# Changing a nanobody against a TPR repeat protein

An arginine stands on one helix of this target, offering a positive charge just along from two phenylalanines. The target is a tetratricopeptide TPR_2 repeat protein from Pseudanabaena sp. ABRG5-3, possibly a single domain of it, and the binder is a nanobody. Every structure and outcome here comes from computer prediction, with nothing measured in an assay.

Target sequence: MYFYLNPQPSYALPQQSPTLISSLDAAALYARGVQKQRKGDFKGAIADYTASIRLNPKNADAYFNRGFVNRIRELGGNL

Starting nanobody: EVQLVESGGGLVQPGGSLRLSCTASGMISGNPVMGWYRQAPGNQRELAATIVNEDVTIYADSVKGRFTISRDKNTVYLQMNSLKPEDTAVYYCHLFMRGPRYTFRDYWGQGTQVTVSS

Backbone model:
């Protein structure tokens, strides 16, 4: 029997595992950071990459992109 | 080790054009990001343009519509049109690439002077 966070008498839905939920959240945060980087929102991109890394510390692209955006900020400030 | 060789700077009248080029050579790994930063006297070095991949370019607001960055393999170009005196600066080629484990490396050219003066 699948269990809800708020018990309701509706059709039961599978509960996602904490690891799967964390990985999906990490991927969504990473993708949002990439969008912000493309738009020039470097502060927002760094925040999203940092949050993504906290949930999935094995995404090398998140570290690389964050490093790059930090370089832009260090040299030119927030553009 | 990576070397960056820049060319194309010079003196030009307002409204003129220049094309900068920069070729990277040596031990280049992954898909590096290449770009151009500039520094006017008395100012901090700032981004002018960068090309992350074939589909992703980033421009400073002050150069949008006038500068175009492009790349062919390990050579990056900056086409600078409608130049203004405010564009006067030393232009530095920049390469940013992956290093070992979750690290990265920067490389910088020696810079090429662009002077826009009537």
């Amino acid at each position: 029997m699948y269990f809800y966070l708020n018990p309701q008498p509706s059709y039961a839905l599978p509960q996602q595992s904490p690891t799967l939920i964390s990985s999906l959240d990490a991927a969504a945060l990473y993708a949002r950071g990439v969008q912000k980087q493309r738009k020039g929102d470097f502060k927002g991109a760094i925040a999203d990459y940092t949050a993504s890394i906290r949930l999935n510390p094995k995404n090398a692209d998140a570290y690389f992109n964050r490093g790059f955006v930090n370089r832009i900020r260090e040299l030119g400030g927030n553009l | 080790e990576v070397q960056l060789v820049e060319s194309g700077g010079g003196l030009v009248q307002p409204g003129g054009s220049l094309r900068l080029s920069c070729t990277a050579s040596g031990m280049i790994s992954g898909n590096p990001v290449m770009g151009w930063y500039r520094q006017a006297p008395g100012n901090q070095r700032e981004l002018a343009a960068t090309i992350v991949n074939e589909d992703v370019t980033i421009y400073a607001d002050s150069v949008k519509g006038r500068f175009t960055i492009s790349r062919d393999k390990n050579t990056v170009y900056l086409q600078m049109n409608s130049l203004k005196p405010e564009d006067t600066a030393v232009y530095y080629c920049h390469l940013f690439m992956r290093g070992p484990r979750y690290t990265f490396r920067d490389y910088w050219g020696q810079g090429t002077q662009v002077t826009v003066s009537s």

Numbering runs sequentially along each chain, without an antibody scheme. All changes are in the binder, and each round is compared with the reference, the best design so far.

At the start, the binder's CDR1 and CDR3 cover the target's F64 and F68, while CDR2 reaches R38 and F42. Binder residues R98 and D106 form salt bridges with the target's D61 and R71, respectively, and the framework rests against its L75 and L79.

## Round 1: D55Q

D55, in CDR2, has no lasting contact with the target. The D55Q variant is predicted to bind about equally well. Q55 finds no steady partner either, which probably explains the indifference, although CDR3 picks up some packing. The reference stays.

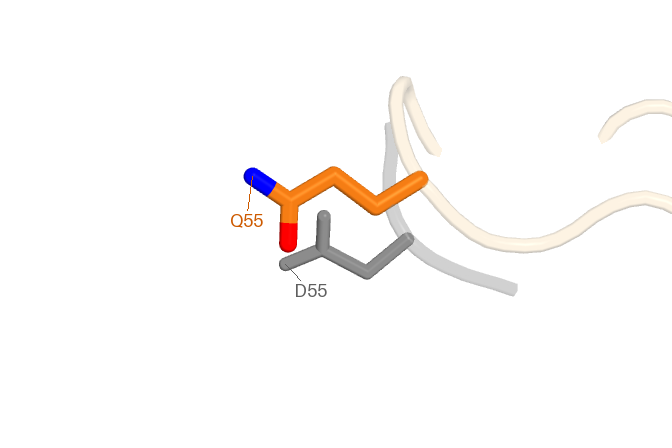
D55Q, with no target residue near enough to draw; close-ups show the old side chain in gray, the new in orange and target residues in blue. The close-ups each come from a single predicted structure, whose polar contacts are dashed; the description keeps to bonds found in a majority of the models.

## Round 2: D106V

D106, in CDR3, lies against the target's R71 and pairs with its charge. In the computation, D106V weakens binding. No reliable pose emerges, plausibly because valine cannot form the salt bridge.

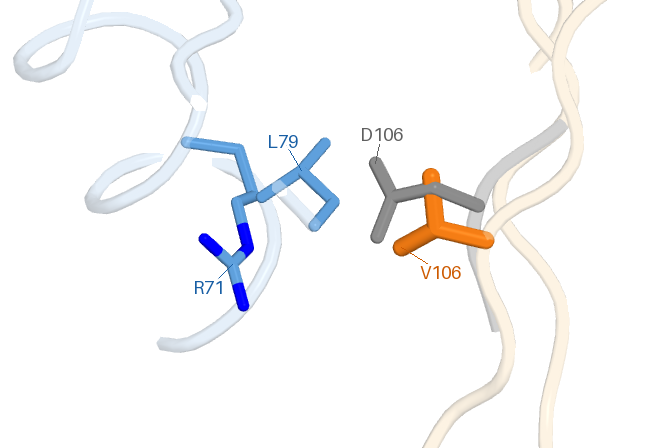
D106V with target residues R71 and L79.

## Round 3: D106N

Asparagine keeps the shape of the aspartate facing the target's R71 but drops its charge. D106N is modelled as an affinity-reducing change. The pose is again uncertain, suggesting that the charge itself matters. D106 stays.

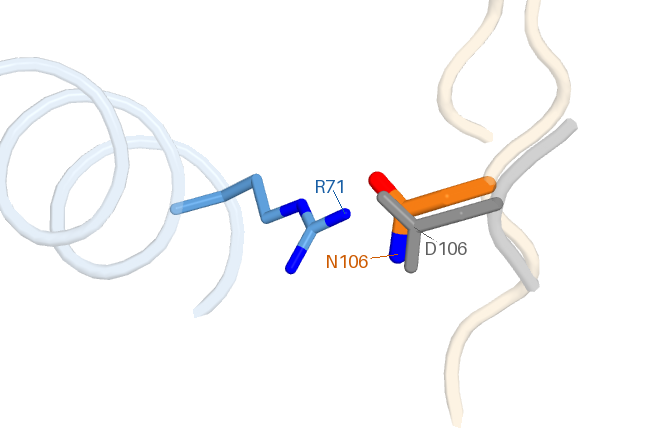
D106N with target residue R71.

## Round 4: D55Q/H94Y

D55 lacks a steady partner, and H94, at the base of CDR3, only grazes the target's R71. The D55Q/H94Y variant is predicted to bind better and becomes the reference.

Y94 packs against the target's L75, while Q55 brushes R38. The binder's F96 and F104 add contacts, and Y102 leaves the target's A60. Since D55Q alone changes little, H94Y is the likelier cause, perhaps because its larger ring covers hydrophobic surface.

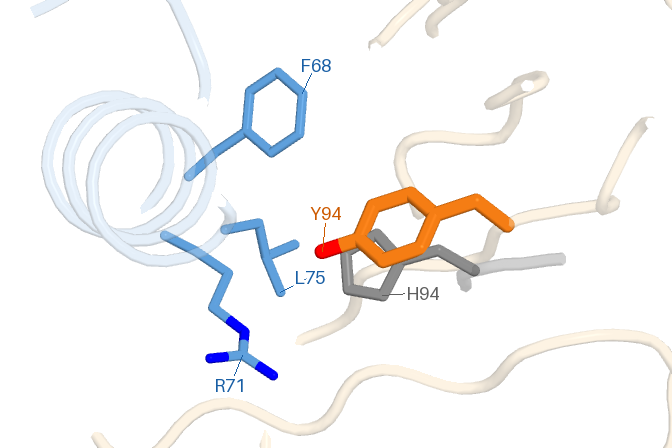
H94Y with target residues F68, R71 and L75.

## Round 5: I58W

I58, in CDR2, rests on the target's F42. I58W is computed to weaken binding and is dropped. W58 reaches both R38 and F42, but the binder's T50 loses the target's F68, so the added bulk may disturb nearby packing.

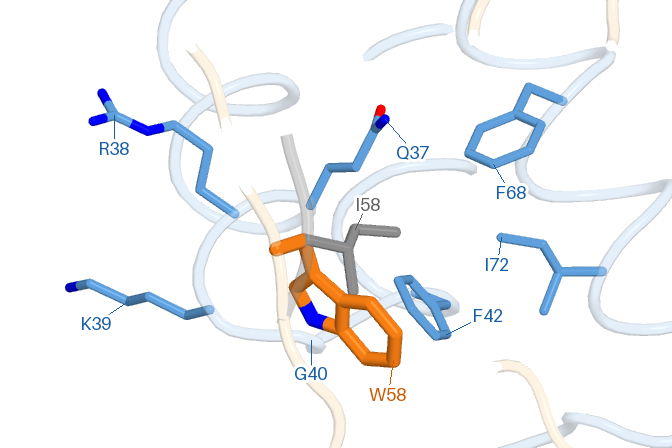
I58W with target residues including Q37, R38, F42 and F68.

## Round 6: T57W

T57, in CDR2, lightly touches the target's Q37 and R38. T57W is predicted to be affinity-enhancing and joins the reference.

W57 packs on the target's R38, Q55 gains a backbone hydrogen bond to that residue, and Y94 reaches the target's F68. A broad indole ring suits arginine's long chain and flat, charged tip, which may explain the gain.

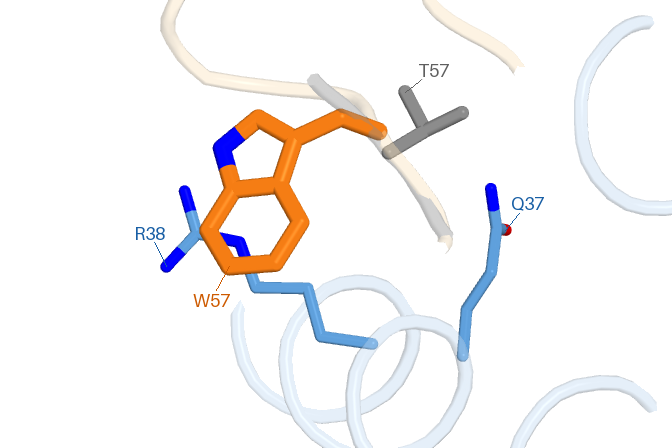
T57W with target residues Q37 and R38.

## Round 7: I58W

With W57 beside it, I58 now contacts the target's Q37, F42, F68 and L79. The I58W variant is expected to bind worse and is set aside. W58 keeps only F42, the pose shifts, and Q55 loses its hydrogen bond. Isoleucine seems the easier fit here.

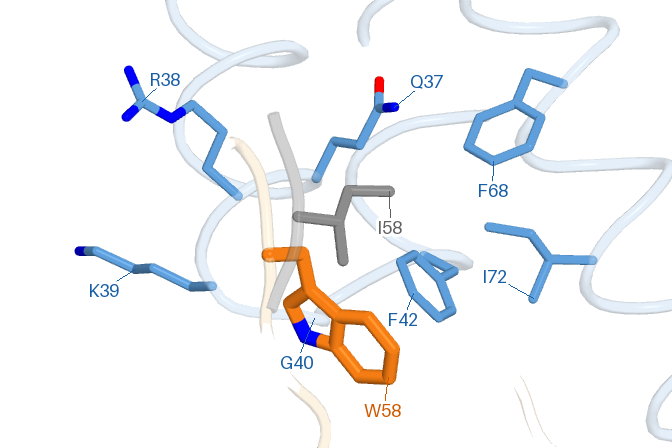
I58W with target residues including Q37, R38, F42 and F68.

## Round 8: F96N

F96, in CDR3, lies across the target's F64, G67, F68 and R71. The modelling has F96N greatly weakening binding, so F96 stays. No dependable pose is found. A small polar side chain presumably cannot cover this largely hydrophobic patch.

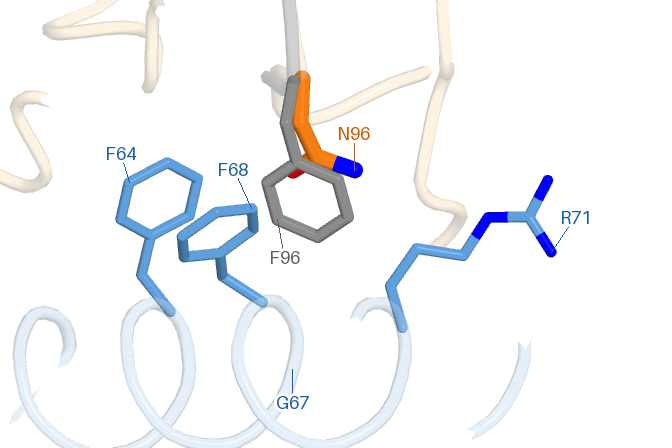
F96N, laid onto the earlier design's pose, with target residues F64, G67, F68 and R71.

## Round 9: W57S

W57 leans on the target's R38. W57S is computed to be affinity-reducing and is not kept. Serine hardly reaches R38, and the binder's L47 and Y94 lose contacts too. As with threonine, a short side chain appears to leave the arginine uncovered.

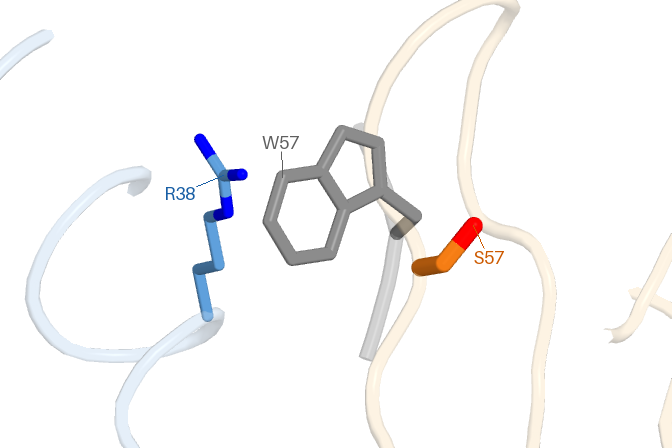
W57S with target residue R38.

## Round 10: V33A

V33, in CDR1, meets the target's F64 and F68. The V33A variant is predicted to bind better and becomes the reference. A33 touches the same two rings, while the binder's L47 and Y94 lose the target's I72 and F68, respectively. These contacts do not explain the gain, though a smaller side chain may seat more easily.

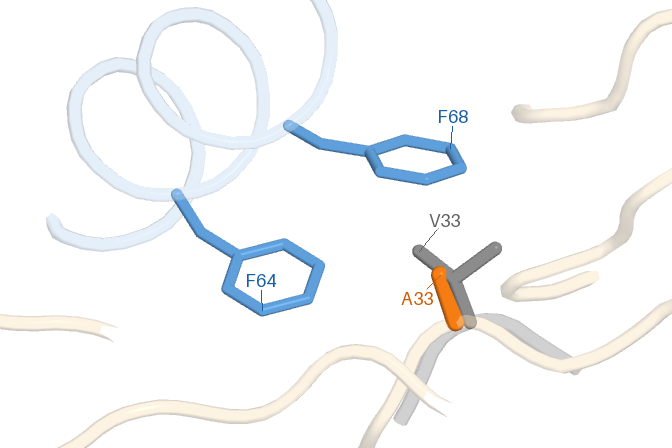
V33A with target residues F64 and F68.

## Round 11: I58W/M97Q

I58 contacts the target's Q37, F42 and L79, and M97, in CDR3, skims F64. Together, I58W/M97Q are predicted to leave binding about unchanged, so the reference stands.

W58 retains F42 and L79, and Q97 still only skims F64. New packing by the binder's L47, V52 and V56 may offset the loss of R98's salt bridge and Y102's contact with the target's Y63. Whether M97Q or the earlier V33A makes tryptophan tolerable is unresolved.

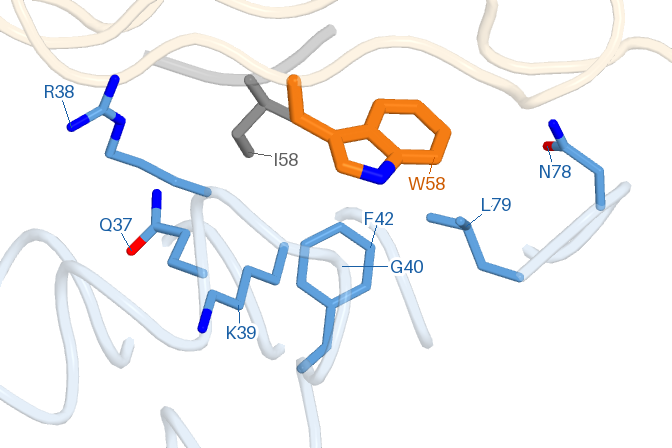
I58W with target residues including Q37, R38, F42 and L79.

## Round 12: Y94F

Y94 sits against the target's L75. Y94F is modelled as affinity-reducing, so tyrosine stays. F94 contacts the target's F68 instead. The hydroxyl may help position the ring or extend its reach, although no hydrogen bond to the target is seen.

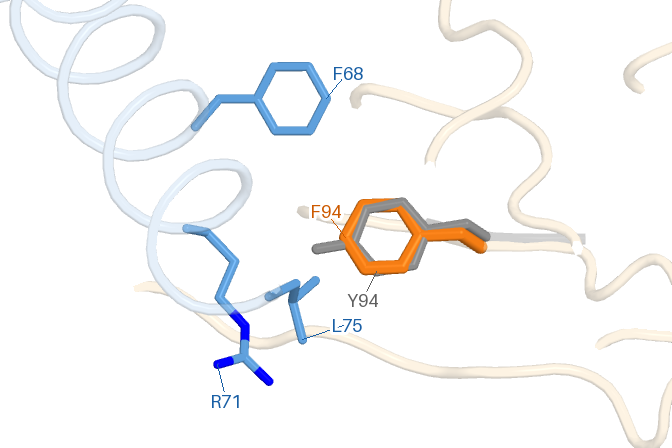
Y94F with target residues F68, R71 and L75.

## Round 13: F104L

F104, in CDR3, covers the target's F64 and G67. The F104L variant is expected to bind worse and is dropped. Leucine keeps both contacts, but the binder's Y102 loses the target's Y63. A flat ring may lie better over the surface that glycine leaves open.

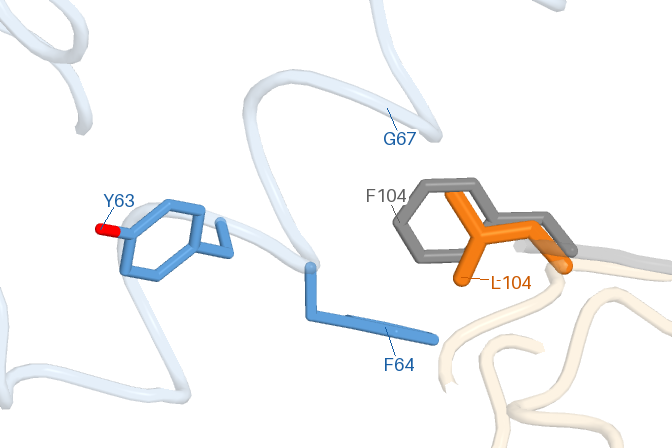
F104L with target residues Y63, F64 and G67.

## Round 14: I58N/Y102L

I58 touches the target's Q37, F42 and L79, while Y102, in CDR3, rests on Y63. I58N/Y102L is computed to weaken binding sharply, and neither change is kept.

The pose shifts, putting N58 on the target's G76 and L102 on A60 and F64. W57 leaves the target's R38, and R98 loses its salt bridge. Either change could be responsible.

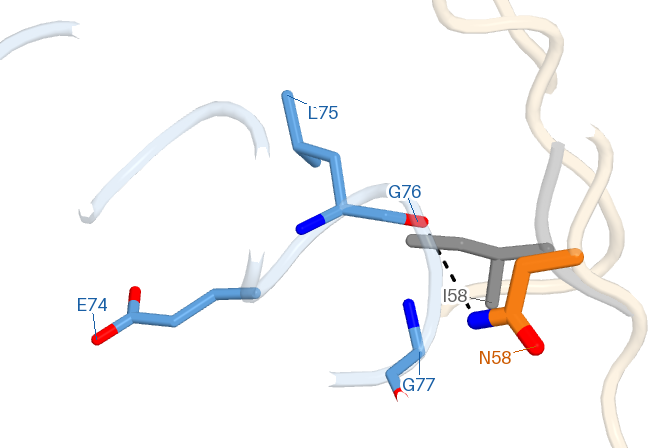
I58N, with the old binder laid onto the new pose, near target residues E74, L75, G76 and G77.

## Round 15: F96W

F96 spans the target's F64, G67, F68 and R71. F96W is predicted to be affinity-reducing, so phenylalanine remains. Tryptophan touches the same residues, but the binder's F104 loses the target's G67 and gains Y63. The larger ring may crowd its neighbour, suggesting that size matters here as well as hydrophobicity.

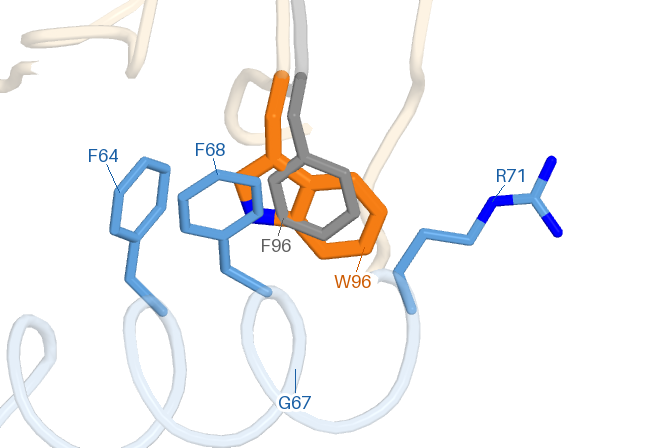
F96W with target residues F64, G67, F68 and R71.

## Round 16: A33P/T50G

A33 contacts the target's F64 and F68, and T50, in CDR2, also meets F68. The A33P/T50G variant is predicted to bind far worse and is discarded.

P33 keeps both rings, but G50 has no steady contact. The pose shifts, and CDR3 reaches the target's Y2 and L5 while losing some earlier contacts. Both changes alter backbone flexibility, and their effects cannot be separated.

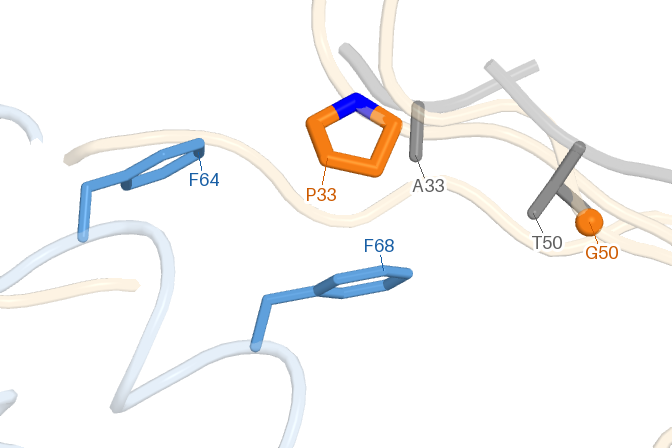
A33P/T50G with target residues F64 and F68.

## Round 17: P32D

P32, in CDR1, makes only glancing contact with the target's F64. In the computation, P32D weakens binding, so proline stays. D32 is just as peripheral, yet the binder's W57 and I58 lose the target's R38 and Q37, respectively. The effect may be indirect, through loop shape.

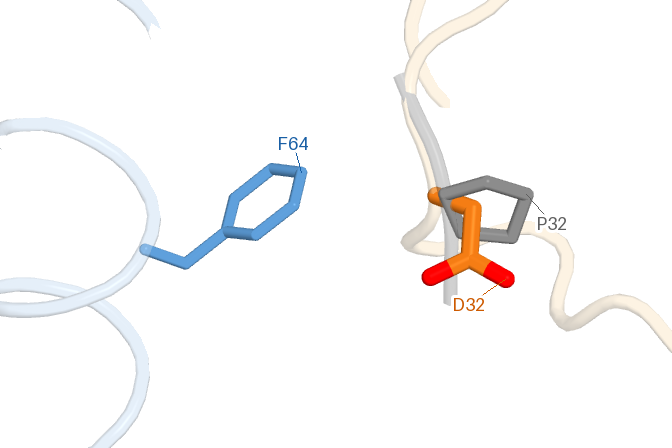
P32D with target residue F64.

## Round 18: D106W

D106 holds its salt bridge with the target's R71. D106W is modelled as strongly affinity-reducing and is not adopted.

W106 packs on the target's F68, R71 and L75, but the bridge is gone, and the binder's Q55 and W57 both lose the target's R38. Extra packing apparently cannot replace the charge, which fits the valine and asparagine results.

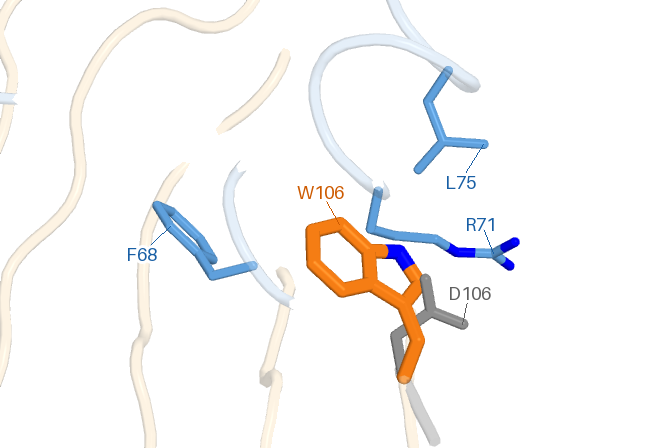
D106W with target residues F68, R71 and L75.

## Round 19: Y59R/F104I

Y59, in CDR2, just brushes the target's L79, while F104 covers F64 and G67. The Y59R/F104I variant is expected to bind much worse, leaving the reference unchanged.

R59 stays marginal, and I104 makes no lasting contact. Losing the ring is a plausible cause, given F104L, but Y59R may contribute.

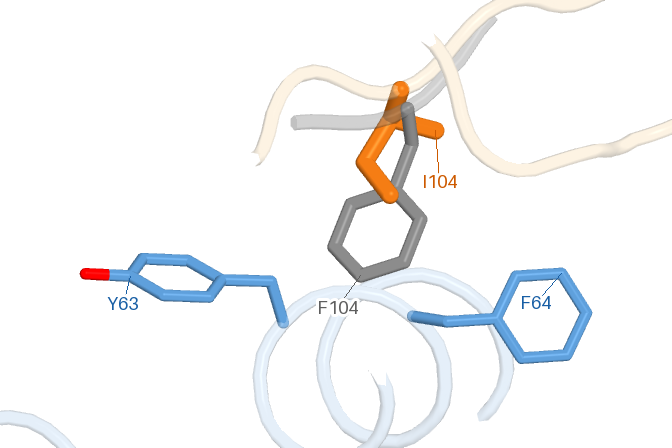
F104I, with the old binder laid onto the new pose, near target residues Y63 and F64.

## The resulting design

The best design carries V33A/D55Q/T57W/H94Y. It is predicted to bind far better than the start, with a confidently modelled interface.

Final nanobody: EVQLVESGGGLVQPGGSLRLSCTASGMISGNPAMGWYRQAPGNQRELAATIVNEQVWIYADSVKGRFTISRDKNTVYLQMNSLKPEDTAVYYCYLFMRGPRYTFRDYWGQGTQVTVSS

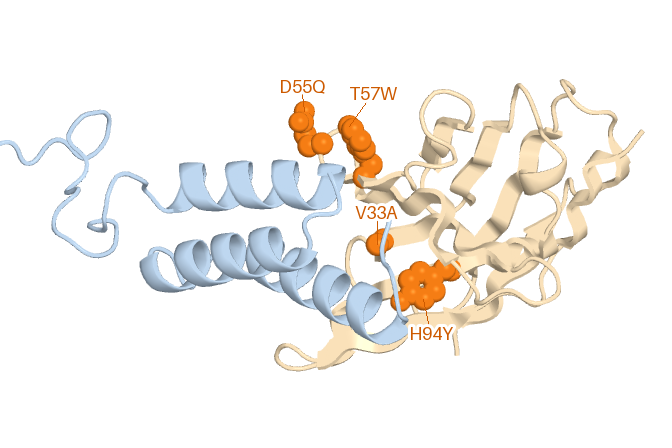
The final complex, with the target in pale blue, the binder in pale orange and side chains that differ from the start as orange spheres.

## What this target wants

The predictions favor aromatic cover for the target's F64, G67 and F68, supplied by phenylalanines at binder positions 96 and 104, with a small alanine at 33. They favor a negative charge at 106 facing the target's R71, tryptophan at 57 against R38, and tyrosine at 94 against L75. Isoleucine at 58 suits the target's Q37, F42 and L79. The binder's R98 also pairs with the target's D61, though it is never varied.

The predictions argue against neutralizing D106, shortening W57, removing Y94's hydroxyl, or replacing F96, F104 or P32 with the residues tried. Added bulk needs care: tryptophan is favored at 57, at best neutral at 58, and disfavored at 96 and 106.